Binder mutations against a Listeria methyl-accepting chemotaxis protein

The site posed a problem of mixed chemistry: a long, helical surface rich in isoleucine, leucine and valine, with charged and polar side chains scattered along it. A binder had to cover the nonpolar groups while leaving the polar ones access to water or a partner.

The target was a methyl-accepting chemotaxis protein from Listeria, possibly a single domain of it: MQNHHQETQTQVNILKEDTQEIQEIVAIINKIASQTNLLALNAAIEAARAGENGRGFAVVADEVRKLSNQVESAIRQVEESTKNITVNVSKMSAGIKEIEKSIHTSKEEISTSIDNSTKLEGSSKHLTEEALSFEKTV

The starting design was a 73-residue minibinder with two helices joined by a loop: DERERKKKVKKKGKKKKRLAKARKQFVKQLKKDAKELQKLADKSPNPAINPILKAFAEAYKKTIDRAIKKAEK

The two are predicted to dock like this:
């Protein structure tokens, strides 16, 4: 029972760490995608200002803008899934805490039961000694 | 009228320099972003994210190659 609880707690902690790492990486990718999108917008503006001389640059700027939008869309889905996993990990952590509390209560009850059994053993020994003493008097 | 022609030539030269500067900065920043994504992919052992990072780095590399090719025209 305790071994099972410890293994589950360890696995939940590993999952929490993995989820935090994914969230950090997602934040970095979002930052780069946003910077690239802004860069592509500025490039498109400069290409438009150049007129005919900027047509090739305008095509590349538009391709980069589309790429950045696709990246942002894809990473948004990853971010949402990661947030859902974080919520589920929190629910698992709360459930494990409740199990730990129940184990602690059970240990206290067992300790009390052992203490009562020890007292009962002592009383039984005392009664046996009294019975033997009485037998000698007679 | 001579003033008007000189103004037009000067304006055209400014636009050409501005476009060249914008292309150079654009390519420079894309190369930097591609390196950053590749470095992140090499550093992170997470199998859920590494394929995504590699795909982004590859897309940036292809876009950089296209931009350089267009600039050579």
């Amino acid at each position: 029972m305790q071994n099972h609880h410890q293994e589950t707690q360890t696995q939940v902690n590993i999952l929490k760490e993995d989820t935090q790492e994914i969230q950090e990486i997602v934040a970095i990718i979002n930052k780069i995608a946003s910077q690239t999108n802004l860069l592509a917008l500025n490039a498109a503006i400069e290409a438009a200002r150049a007129g005919e001389n900027g047509r090739g640059f305008a095509v590349v700027a538009d391709e980069v803008r589309k790429l950045s939008n696709q990246v942002e869309s894809a990473i948004r889905q990853v971010e949402e899934s990661t947030k859902n996993i974080t919520v589920n990990v929190s629910k698992m952590s709360a459930g494990i805490k409740e199990i730990e509390k129940s184990i602690h209560t059970s240990k206290e009850e067992i300790s009390t039961s052992i203490d009562n059994s020890t007292k009962l053993e002592g009383s039984s020994k005392h009664l046996t000694e009294e019975a033997l003493s009485f037998e000698k008097t007679v | 009228d001579e003033r008007e022609r000189k103004k037009k030539v000067k304006k055209k030269g400014k636009k050409k320099k501005r476009l060249a500067k914008a292309r150079k900065q654009f390519v420079k920043q894309l190369k930097k972003d591609a390196k950053e994504l590749q470095k992140l992919a090499d550093k992170s052992p997470n199998p859920a994210i590494n394929p995504i990072l590699k795909a982004f780095a590859e897309a940036y590399k292809k876009t950089i190659d296209r931009a350089i090719k267009k600039a050579e025209k």

Every structure and outcome here was computed, and none was measured in a laboratory. Each mutant was made from the parent sequence, meaning the best design up to that point, and compared with it. Mutated positions always belong to the binder.

1. The first mutant changed L to F at position 19 and A to R at position 22. In the first helix, L19 lay against target A50, N53, G54 and F57, and A22 against target E46. Predicted affinity turned out lower. F19 kept its neighbors and R22 formed a salt bridge with target E46, but binder R18 lost its own bridge to that glutamate. The new arginine may simply have displaced the old one.

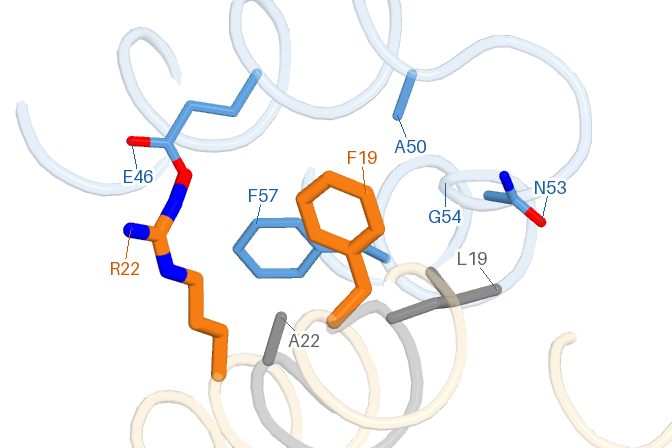
L to F at position 19 and A to R at position 22 near target E46, A50 and F57, with old side chains gray (overlaid on the new pose), new ones orange and target residues blue. Throughout, dashed lines are the polar contacts of just the one model drawn; only those that persist from model to model count as bonds in the text.

2. Next came R to K at position 23, which touched target F57, and L to F at position 53, which met target I25 and I29 from the second helix. Of parent and mutant, the better predicted binder was the mutant. Both new residues kept these contacts, although binder Y60 shifted from target T36 toward V71. The larger ring may have covered the isoleucines more fully, but neither mutation was tested alone. Both were carried forward.

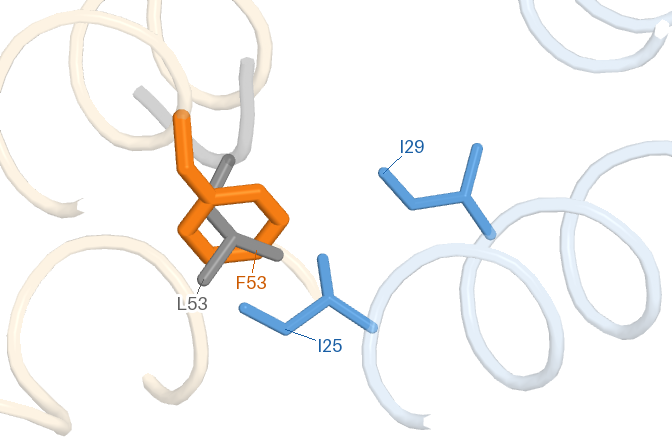
L to F at position 53 beside target I25 and I29, with the old binder overlaid on the new pose.

3. This mutant combined A to K at position 22, beside target E46, with K to P at position 70, beside target V60. Modelled binding deteriorated. K22 made no salt bridge, P70 still touched the valine, and binder L19, F26 and L30 each lost some packing. Proline lacks the backbone NH that a helix needs and may have distorted this end.

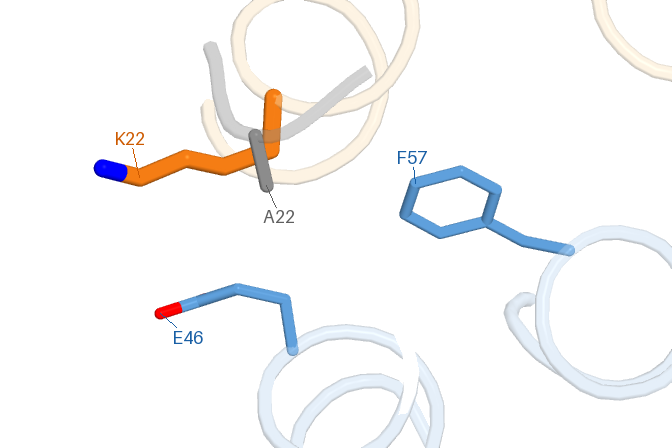
A to K at position 22, with target E46 and F57.

4. The mutations were R to A at position 18 and Q to I at position 29. R18 had bridged to target E46, close to the like charge of target R49, while Q29 rested on target L39. The mutant was predicted to underperform the parent sequence. I29 retained the leucine contact, but A18 scarcely reached the glutamate, suggesting that the lost salt bridge outweighed any relief from repulsion.

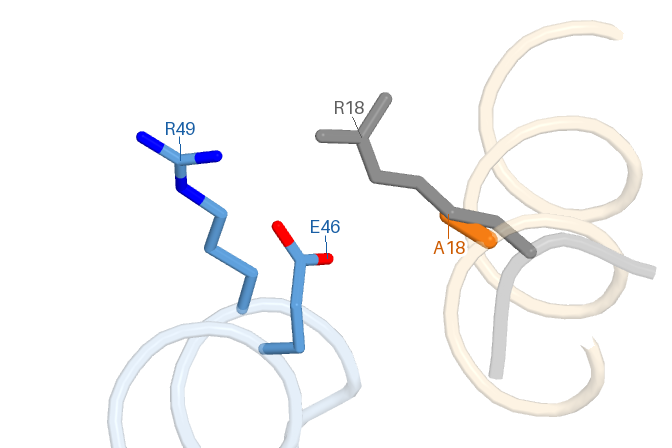
R to A at position 18, with target E46 and R49.

5. Here the changes were Q to G at position 29, against target L39, and K to R at position 70, against target V60. The pair was predicted to benefit binding. R70 kept the valine contact and added a salt bridge to target E63. G29 only grazed the leucine, while binder D33 and E36 gained hydrogen bonds to target Q35, and D33 another to the target T36 backbone. Either the bridge or a closer approach allowed by glycine could explain the gain. Both mutations joined the parent sequence.

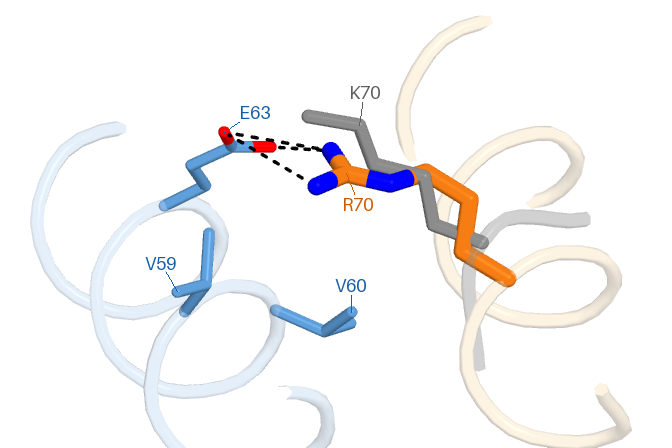
K to R at position 70, with target V59, V60 and E63.

6. This mutant carried R to L at position 18, the partner of target E46, and F to I at position 26, which sat among target L39, A43, F57, V60 and V64. Computed affinity came out far lower. L18 made no lasting contact, and I26 lost target L39, V60 and V64 while picking up N42. Isoleucine probably could not span the patch as the ring had, although the missing salt bridge may also have contributed.

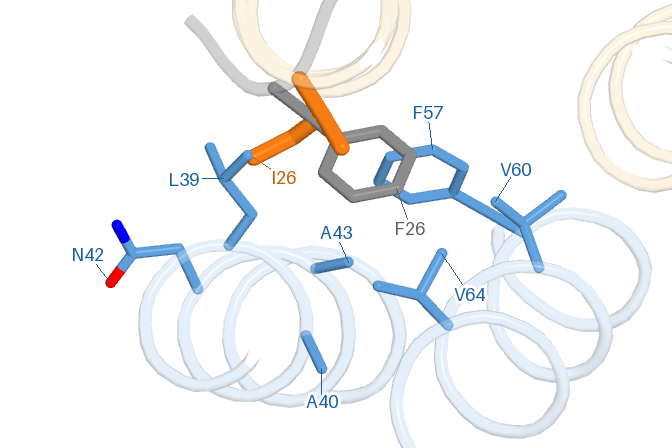
F to I at position 26, with target L39, N42, A43, F57, V60 and V64.

7. Next were L to E at position 19, in the patch around target A50 and F57, and G to A at position 29, which hardly met target L39. Between the two designs, the prediction strongly favored the parent sequence. E19 lost target G54 and F57; A29 reached the leucine, but binder D33 lost its hydrogen bonds to target Q35 and the T36 backbone. A carboxylate likely suited this largely nonpolar patch poorly, and the added methyl may have nudged the helix away.

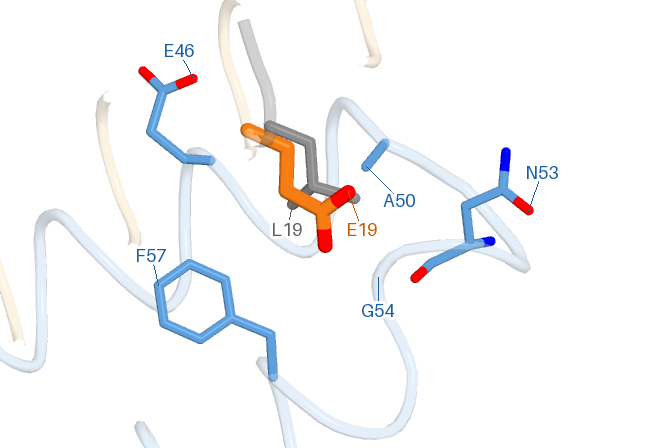
L to E at position 19, with target E46, A50, N53, G54 and F57.

8. The changes were E to R at position 36 and L to G at position 37. Both original residues touched target I32, and E36 also hydrogen-bonded to target Q35. Predicted binding weakened. R36 preserved both interactions, whereas G37 nearly lost the isoleucine. Removing the leucine probably left a gap and loosened the helix, though the charge reversal was not tested separately.

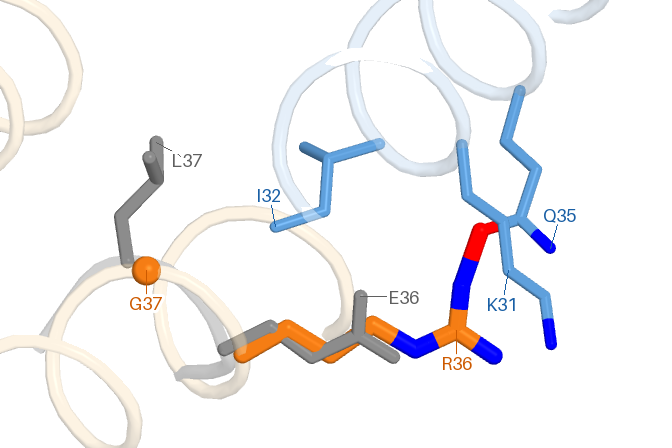
E to R at position 36 and L to G at position 37, with target K31, I32 and Q35.

9. This mutant paired F to Y at position 26, in the patch around target F57 and V60, with D to G at position 33, which touched target I32 and hydrogen-bonded to Q35 and T36. It was expected to bind less well than the parent sequence. Y26 kept the ring's contacts and added a hydrogen bond to the target V60 backbone, but G33 lost the aspartate's bonds and binder E36 also disengaged. Those losses, or the cost of burying a hydroxyl, may have been responsible.

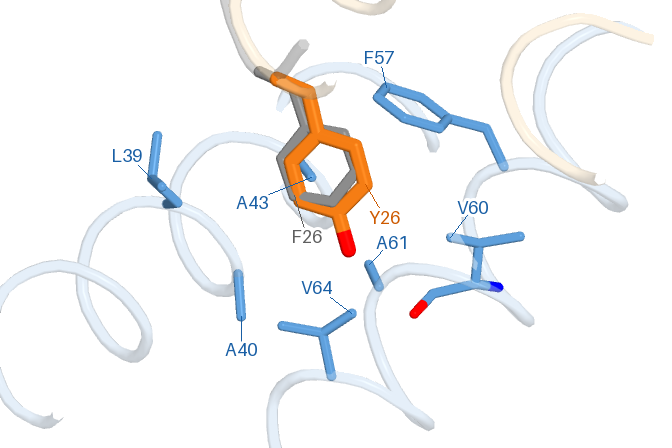
F to Y at position 26, with target L39, A43, F57, V60 and V64.

10. The mutations were R to G at position 18, bridged to target E46, and A to P at position 71, which only brushed target F57 and V60. Together they were predicted to be highly detrimental. Neither new residue held a contact, and a bridge gained between binder R66 and target E63 did not compensate. The loss of the E46 pairing was a plausible cause, compounded by two residues that favor helices poorly.

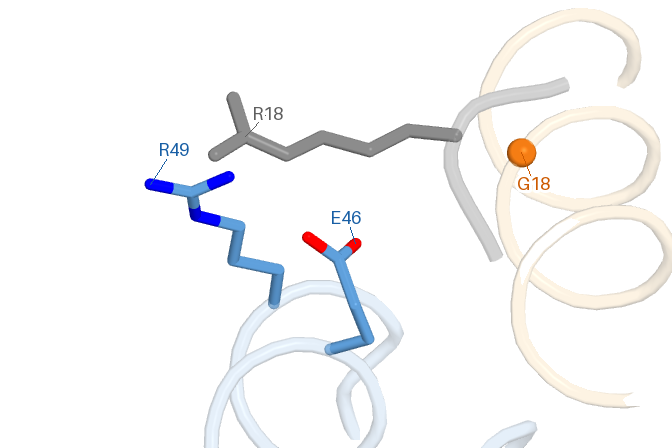
R to G at position 18, with target E46 and R49.

11. Next came E to D at position 36, which met target I32 and Q35, and Y to F at position 60, which lay against target I32, L67 and V71 and hydrogen-bonded to T36. Predicted affinity was essentially unchanged, and the parent sequence was retained. Both hydrogen bonds disappeared, but the packing remained and F60 also reached target A33. The ring therefore seemed to matter more than its hydroxyl.

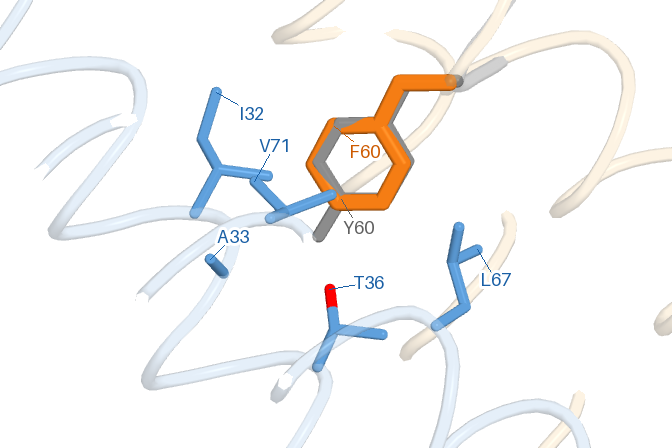
Y to F at position 60, with target I32, A33, T36, L67 and V71.

12. In the loop, the changes were P to K at position 45 and P to N at position 47; neither proline had a stable target contact. Neither design emerged as the better predicted binder, so the parent sequence stayed. K45 touched target E21 and N47 hydrogen-bonded to it, while binder N46 lost its bond to target D18. One polar contact may merely have replaced another.

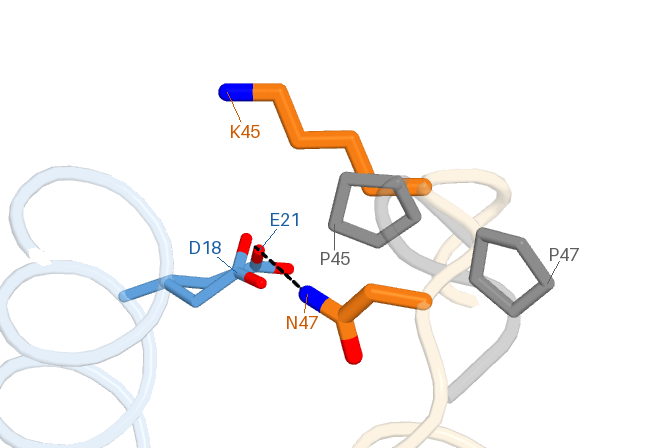
P to K at position 45 and P to N at position 47, with target D18 and E21.

13. This mutant had D to N at position 33 and E to D at position 36. Both old residues touched target I32 and hydrogen-bonded to Q35, and D33 also bonded to target T36. Modelled binding remained comparable, and neither mutation was kept. N33 still met I32 and T36, D36 largely withdrew, and both bonds to Q35 vanished, suggesting that they contributed little.

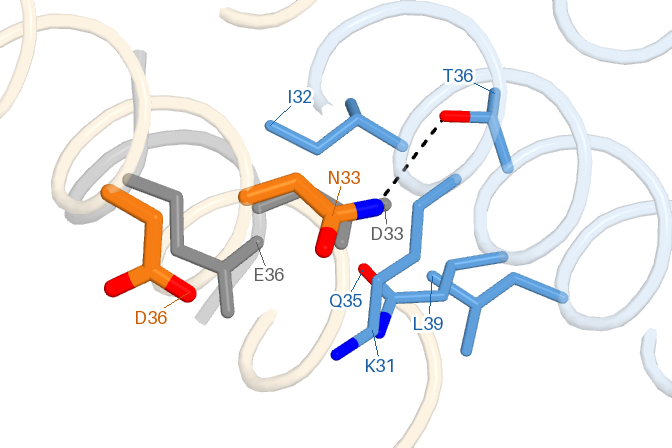
D to N at position 33 and E to D at position 36, with target I32, Q35 and T36.

14. The changes were R to A at position 18, paired with target E46, and K to Y at position 23, against target F57. The mutant was predicted to fall far short of the parent sequence. Y23 stayed on the phenylalanine, but A18 had no persistent contact and binder R70 left target V60. As in earlier replacements of R18, the broken salt bridge was a likely contributor.

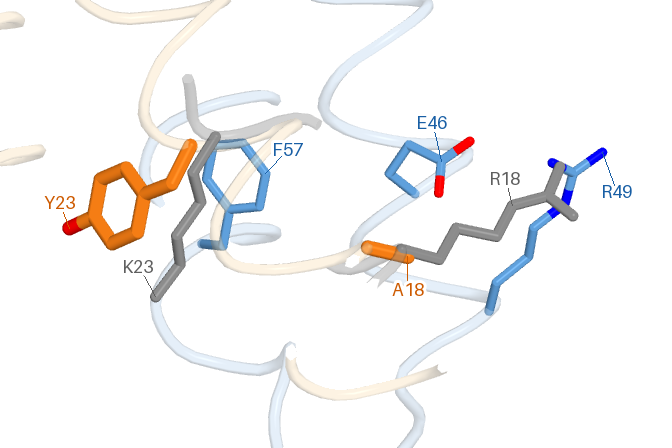
R to A at position 18 and K to Y at position 23, with target E46, R49 and F57.

15. Here the mutations were R to E at position 70, which touched target V60 and bridged to E63, and A to E at position 71, at the fringe of target F57 and V60. They were predicted to harm binding. E70 met target G56 and V60 but lost the bridge, which passed to binder R66, and E71 made no lasting contact. Added negative charge near target E63 was probably unfavorable.

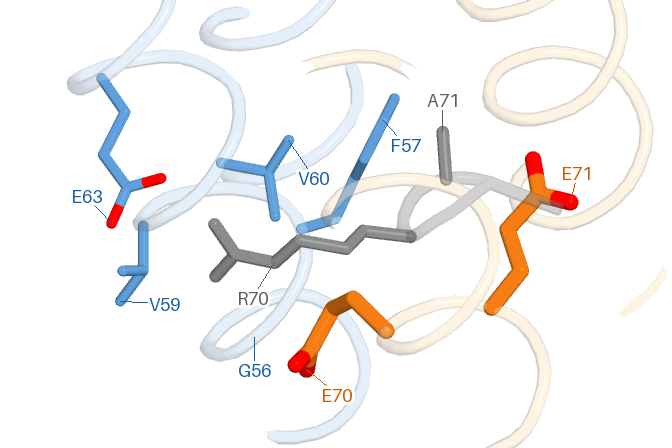
R to E at position 70 and A to E at position 71, with target G56, F57, V60 and E63.

16. This mutant combined K to M at position 23, on target F57, with R to N at position 70, on target V60 and E63. Computed affinity proved far lower. Both nonpolar contacts survived, but the E63 bridge was lost, as was the bond from binder E36 to target Q35. The bridge probably mattered, though the contacts did not explain why this drop exceeded that with glutamate at position 70.

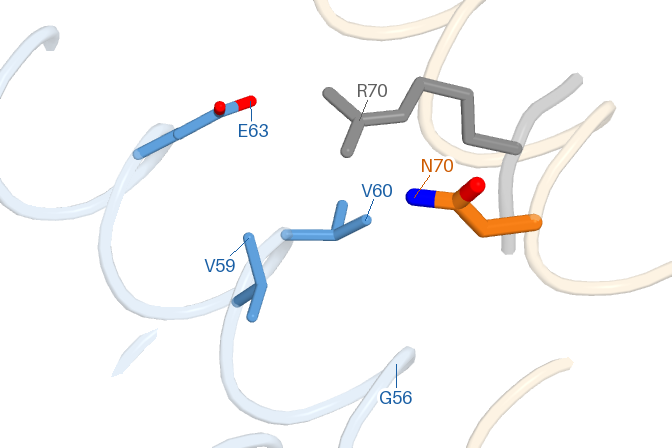
R to N at position 70, with target G56, V59, V60 and E63.

The best design was mutant 5, carrying K23, G29, F53 and R70. It had a confidently modelled interface and was predicted to bind far better than the starting design: DERERKKKVKKKGKKKKRLAKAKKQFVKGLKKDAKELQKLADKSPNPAINPIFKAFAEAYKKTIDRAIKRAEK

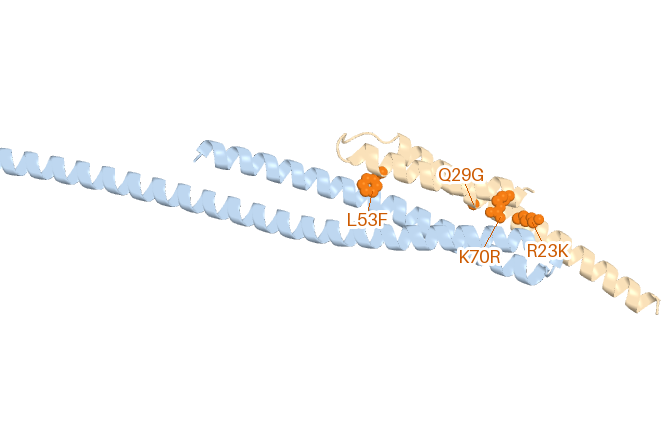
The final complex, with the target pale blue, the binder pale orange and side chains that differ from the start shown as orange spheres.

The predictions favored a long nonpolar contact with salt bridges to target E46 and E63, though paired mutations left individual contributions uncertain. On the binder, that meant arginine at positions 18 and 70, leucine at 19 and phenylalanine at 26 around target F57, leucine at 37 against target I32, phenylalanine at 53 over target I25 and I29, and an aromatic ring at 60 near target L67 and V71. Position 33 appeared to want a polar side chain able to bond to target T36, and the best design had lysine at 23 and glycine at 29. The loop prolines, the Y60 hydroxyl and the bonds to target Q35 seemed negotiable. The predictions argued against losing either arginine, placing acid at 19 or 70, long basic residues at 22, glycine at 33 or 37, or proline at the end of the second helix.